Changing a minibinder against the sugar 3,4-ketoisomerase QdtA cupin domain-containing protein

The target was the sugar 3,4-ketoisomerase QdtA cupin domain-containing protein from Alphaproteobacteria.

Target sequence, possibly one domain of the protein: MLEQIKYKNKIYALIVRKDFRKKKGVSFFTPNNFNLQFGYMKHQKNYFIKPHLHKKRLSKIFYTSEVIHLLKGKLRIDFYNDKKNYLFSKIIKANDIITLIQGSHGFKTIEPVEMLEVKQGPFHENRDKIKFKKVDEKKIKII

Starting binder sequence: MPTEEELARLMKAAARRGDRAAIRRLAREYARRFMQNVDAVTMVLEDGTAIYIRLDKRRDRYYVKFYDAKGRLFASLSAKRER

Predicted starting complex, target first:
Amino acid sequence: MLEQIKYKNKIYALIVRKDFRKKKGVSFFTPNNFNLQFGYMKHQKNYFIKPHLHKKRLSKIFYTSEVIHLLKGKLRIDFYNDKKNYLFSKIIKANDIITLIQGSHGFKTIEPVEMLEVKQGPFHENRDKIKFKKVDEKKIKII
Amino acid sequence: MPTEEELARLMKAAARRGDRAAIRRLAREYARRFMQNVDAVTMVLEDGTAIYIRLDKRRDRYYVKFYDAKGRLFASLSAKRER
């Protein structure tokens, strides 16, 4: 199952649940205008992908996008808007994948977790985030 | 033709008044126009209302759920995708 999360007509995240039905060919989960593209490919044996070169291009990047593949456990993702107001939460489970595109978010481990992350670079240690006060646990809305 | 944001507001208003026929029509229009490449959408509105729409191709149905700003479910329905 492929899910979108939206606030004010903007896509904040995409969730690929482990039960996502595999389609033949190439499927991209991200809208074409996003600077980070995440897709799925399914081909039979002996399928050729022609050698190719990607053209150089300039891009403007305003948001740090990241992809999290949850290998084990359960992770709660708390979504906030650009004004740092809490919106709601989602749970992802083992073998779910989330692409976080824009907005603010926090995490809580519900079970011990292992995960892989791909993140829009370049990496700037300890200087690419603004941290803020998390929502009270009593106000958590899991939808 | 309403915008995506207008459709979301219209669906919320229909859910608040219990107008199931209007919810069904609006959810079908939303799914047709904005859910061509996804199976589910969670939309959070400025007032904290959330609308969840899921397409179930096995059962040929939509599922629509409405949550208030406190996360409480206040309306839900399912309908045939072709109706």

All structures and outcomes described here were predicted by computation, and none was measured in an experiment.

The first design changed the binder by V38P and A50V, and it came out ahead of the start in the prediction. In a binder loop, V38 had touched target L2 and Q4, whereas proline kept only Q4. On binder strand 2, alanine had scarcely reached target I143, and valine now rested against it. Better hydrophobic contact plausibly helped, though neither change was tried alone. Both were carried into the running best.

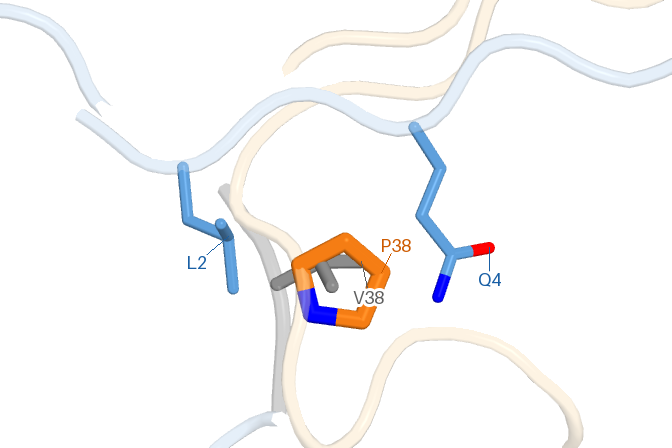
V38P is shown with target L2 and Q4, with the old side chain in gray, the new one in orange and target residues in blue. Dashes in these pictures mark polar contacts in a single prediction; only those that persist from model to model count as bonds in the text.

The next design, E4Y with A69Y, underperformed the running best in silico and was dropped. Binder E4, on helix 1, had formed a salt bridge with target K6. Tyrosine lay against target K6 and N9 but could not pair charges, a possible cost despite a new hydrogen bond from binder Y30 to that lysine. Binder loop position 69 kept its backbone hydrogen bond to target K141.

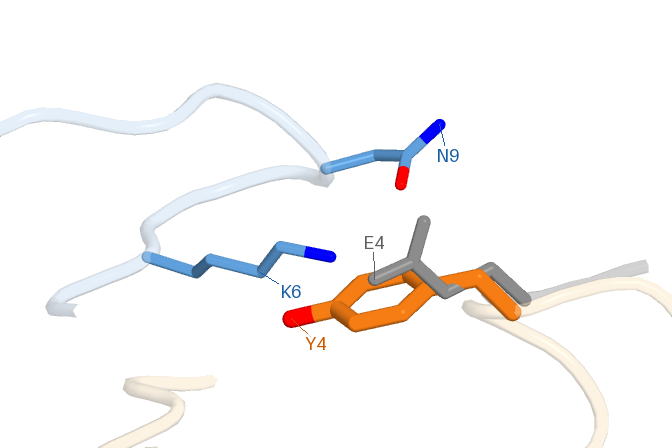
E4Y is shown with target K6 and N9.

Combining A40F and M43W gave a predicted loss, and neither was kept. Both sat on binder strand 1, which paired with the target backbone as strands do in a sheet. Phenylalanine preserved the backbone hydrogen bonds to target L2 and Q4 and reached target M1, while tryptophan met target K6 and N9. However, binder D39 and R54 lost their packing with target M1, as did binder E4 with target N9. The large rings may have displaced useful neighbors.

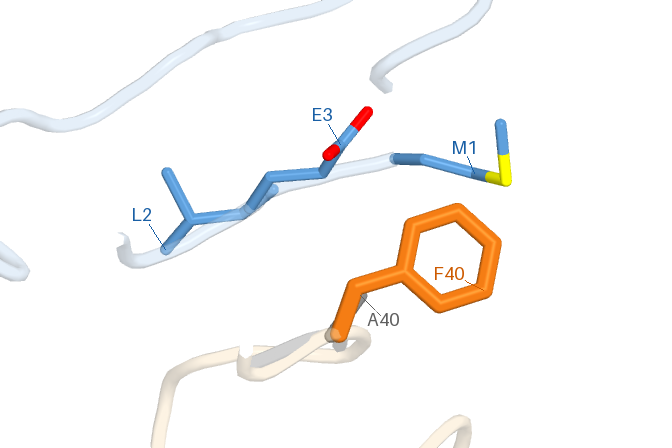
A40F is shown with target M1, L2 and E3.

With A40L and E46D, predicted affinity was lower, so the running best stood. Leucine also reached target M1, and binder V41 lost contact with target K6. In the loop after binder strand 1, aspartate retained glutamate's salt bridge to target K8. Both enlargements of position 40 had now accompanied losses, suggesting that a small residue suited it, although neither was isolated.

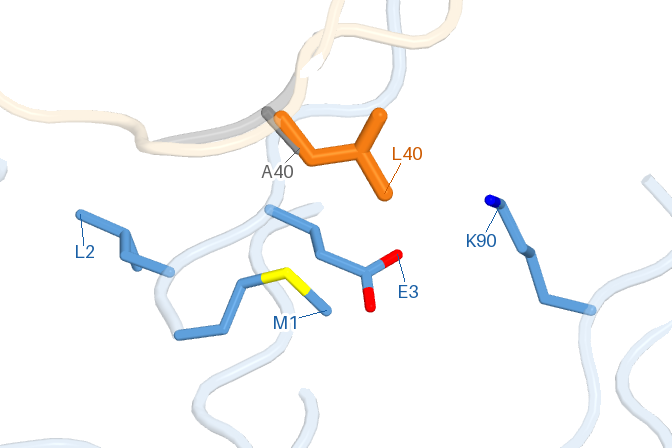
A40L is shown with target M1, L2, E3 and K90.

V44A, made alone, was predicted to be helpful and joined the running best. On binder strand 1, alanine gave up valine's contact with target Y7 but still touched target L87 and F88 and kept the backbone hydrogen bond to target K6. Meanwhile, binder T42 gained contact with target I143, and binder V50 with target F88. Trimming one side chain may have let its neighbors settle closer to this hydrophobic patch.

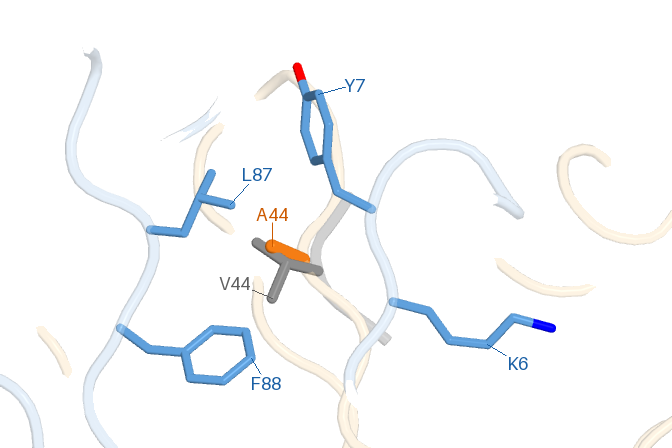
V44A is shown with target K6, Y7, L87 and F88.

R9E left predicted affinity about the same and was not adopted. Neither arginine nor glutamate made a lasting target contact from this spot on binder helix 1, which probably explained why reversing the charge mattered so little.

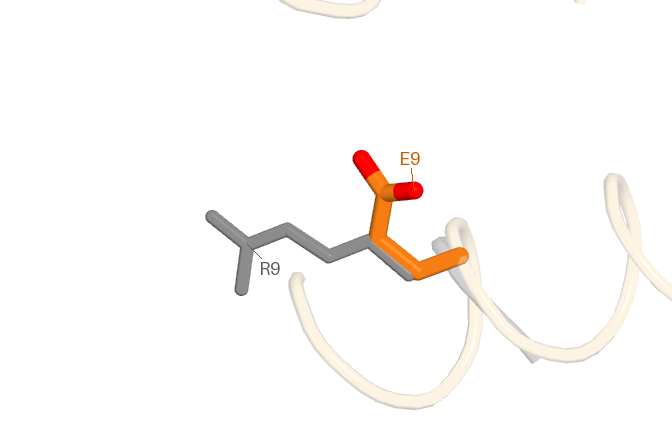
R9E is shown, with no target residue near enough to draw.

A design carrying V50R and D68R came out behind in the prediction and was set aside. Binder R50 still lay against target F88 and I143 and added a hydrogen bond to the backbone of target L87. Binder D68, in a loop, had grazed target K141, whereas R68 found no consistent partner. The backbone hydrogen bonds from binder G48 and A69 to target K141 disappeared. Long, positive side chains may have been ill suited to a hydrophobic patch bordered by lysine.

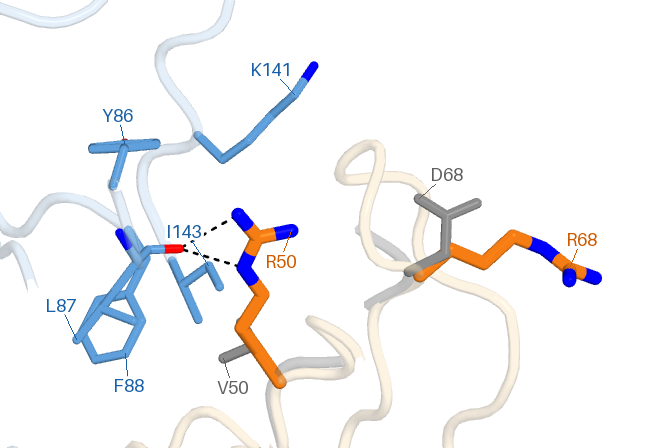
V50R and D68R are shown with target Y86, L87, F88, K141 and I143.

Y67V was predicted to be harmless but brought no gain, so tyrosine stayed. Valine on binder strand 3 still touched target I143, now joined by binder Y52, and binder D68 gained a backbone hydrogen bond to target K141. The aromatic ring appeared dispensable, perhaps because its neighbors compensated.

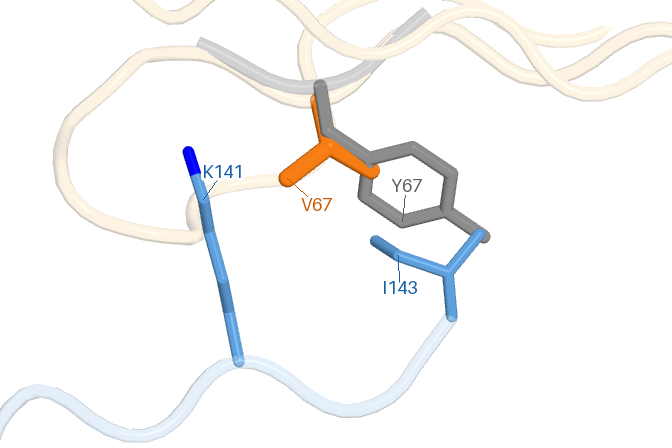
Y67V is shown with target K141 and I143.

Together, E4D and E46D came out about level with the running best in the prediction and were not retained. The shorter acids preserved the salt bridges to target K6 and K8, respectively. New hydrogen bonds linked binder D46 to target Y7 and binder Y30 to target K6, without evident benefit. Side-chain length seemed to matter little while the charges remained.

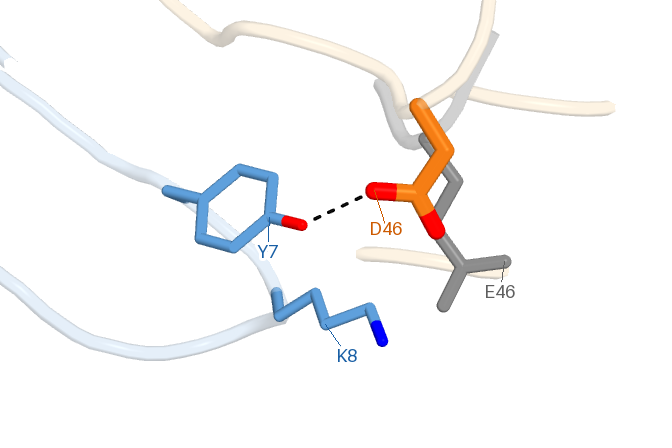
E46D is shown with target Y7 and K8.

E4L with P38F produced a large predicted loss and was discarded. The binder took up a different position on the target. Binder residue 4 lost its salt bridge to target K6, instead touching target E3 and forming a backbone hydrogen bond with target I143. Binder residue 38 left target Q4 for I5, F88 and I143. Removing a charge pair, adding an exposed aromatic ring, or both could have favored the rearrangement.

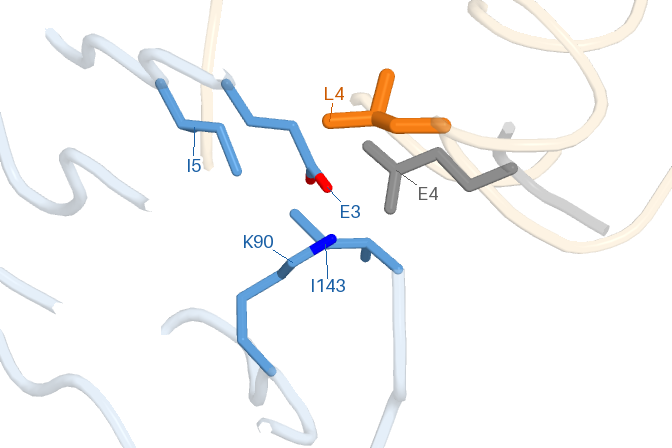
E4L is shown with target E3, I5, K90 and I143, with the old binder overlaid on the new pose.

The pairing of M43Y and A44V made little difference in silico, leaving the running best in place. Tyrosine kept methionine's contact with target K6 and added a hydrogen bond to the backbone of target N9. Valine regained target Y7, while binder T42 lost packing against target K90 and I143. Since valine had already trailed alanine here, it may have canceled a benefit from tyrosine.

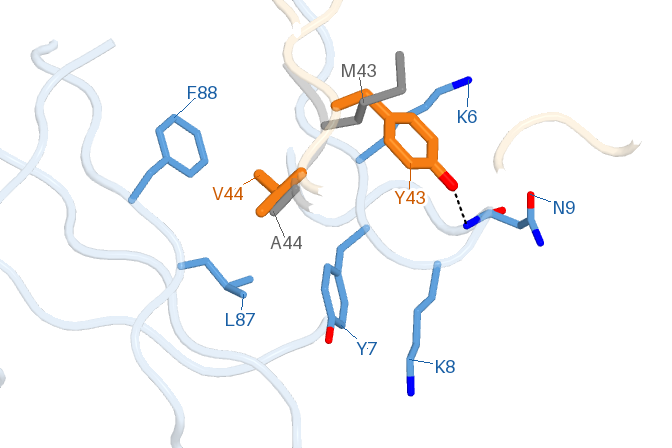
A44V and M43Y are shown with target K6, Y7, K8, N9, L87 and F88.

After Y30F and M43E, predicted affinity was essentially unchanged, and neither was carried forward. On binder helix 2, phenylalanine lost only tyrosine's marginal contact with target K6. Binder E43 lay beside that lysine, as methionine had, but formed no salt bridge. Placing opposite charges near each other did not guarantee that they would pair.

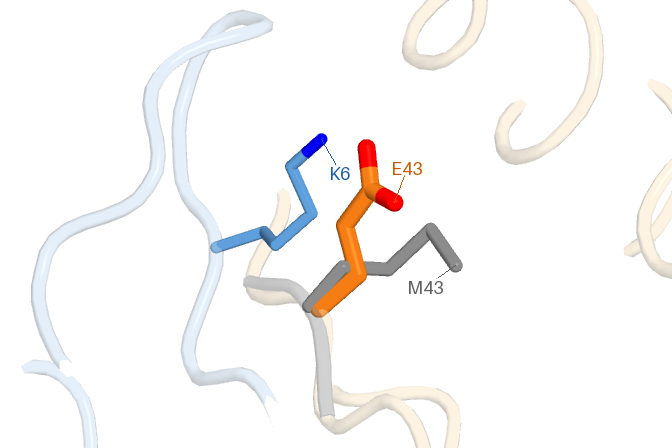
M43E is shown with target K6.

N37E and A44L were jointly predicted to be harmful and were dropped. Binder N37, in a loop, had rested against target F29, whereas glutamate only skimmed target L2, K22, F28 and F29. Leucine reached target Y7, but binder T42, M43 and G48 lost contacts with target I143, K6 and K141, respectively. This fitted the idea that bulk at position 44 held its neighbors away, although N37E may have contributed.

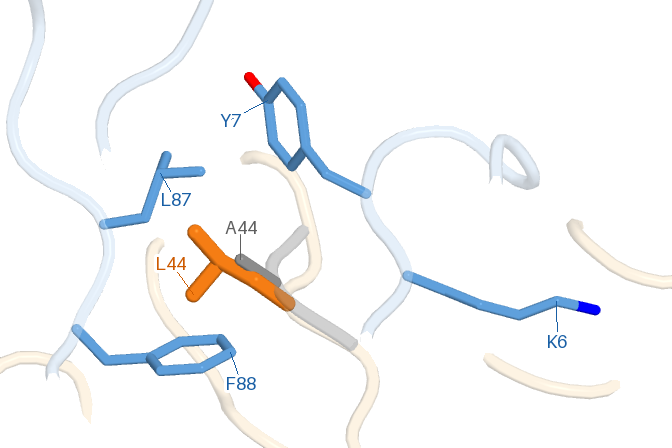
A44L is shown with target K6, Y7, L87 and F88.

The design with E5S and L45M roughly matched the running best in silico and did not replace it. On binder helix 1, serine exchanged glutamate's faint contacts with target K8 and N9 for a hydrogen bond to N9. On binder strand 1, position 45 only brushed target Y7 with either side chain. The contacts did not explain why the added bond brought no gain.

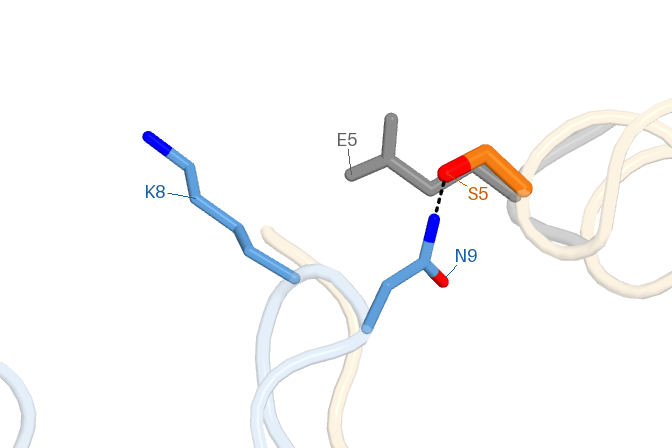
E5S is shown with target K8 and N9.

T42W combined with V50F came out far behind in the prediction, and both were rejected. On binder strand 1, tryptophan kept the backbone hydrogen bonds to target Q4 and K6 and reached target I5, but lost threonine's hydrogen bond to target K90 and its packing against target F88 and K90. Binder F50 added contact with target K141, while binder A40, A44 and G48 lost contacts with target E3, L87 and K141, respectively. The rings probably crowded the same patch.

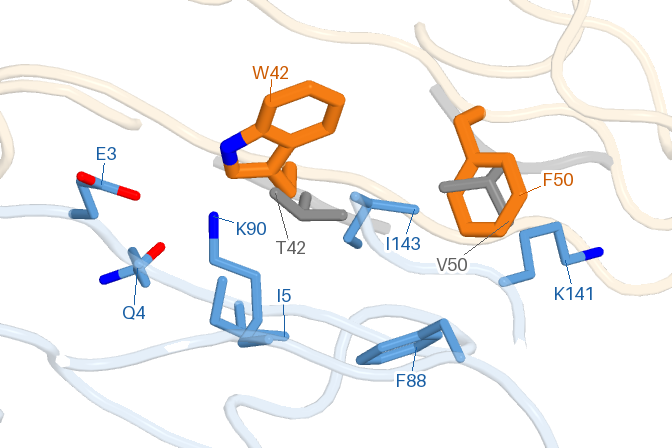
T42W and V50F are shown with target E3, Q4, I5, F88, K90, K141 and I143.

M43Y with A79V outperformed the running best in silico, and both were kept. Tyrosine again touched target K6 and hydrogen bonded to the backbone of target N9, which methionine had not done. Binder E4 gained packing against target K6, while binder E46 lost packing against target K8 but kept its salt bridge. Position 79, on binder strand 4, made no persistent target contact before or after. Tyrosine therefore offered the more direct explanation, though valine, which favors strands, may have supported the fold.

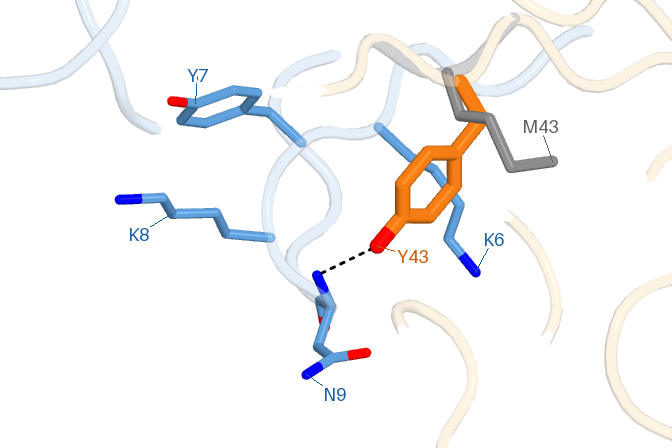
M43Y is shown with target K6, Y7, K8 and N9.

That design was the best overall, carrying V38P, M43Y, V44A, A50V and A79V. It came out far ahead of the start in the prediction, with a confidently modeled interface.

Final binder sequence: MPTEEELARLMKAAARRGDRAAIRRLAREYARRFMQNPDAVTYALEDGTVIYIRLDKRRDRYYVKFYDAKGRLFASLSVKRER

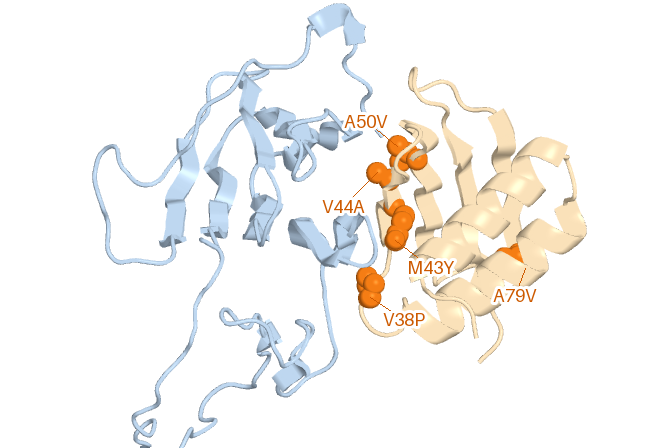
The whole final complex is shown with the target in pale blue, the binder in pale orange and side chains that differ from the start as orange spheres.

Against this target, the predictions favored a binder whose backbone at positions 39, 40, 42 and 44 paired with target L2, Q4 and K6. They favored compact side chains along that strand: alanine at 40, threonine at 42 to hydrogen bond with target K90, and alanine at 44 beside target L87 and F88. Only the preference at 44 rested on an isolated change. The favored design also placed valine at 50 against target F88 and I143, proline at 38 beside target Q4, and tyrosine at 43 within bonding reach of the backbone of target N9. Either acidic residue served at binder positions 4 and 46, opposite target K6 and K8, and either tyrosine or valine served at 67.

The predictions disfavored designs with added bulk at binder positions 40, 42 or 44, arginine or phenylalanine at 50, phenylalanine at 38, or an uncharged residue at 4, though each warning came from paired changes. Overall, they favored a close backbone fit with modest hydrophobic side chains and preserved salt bridges.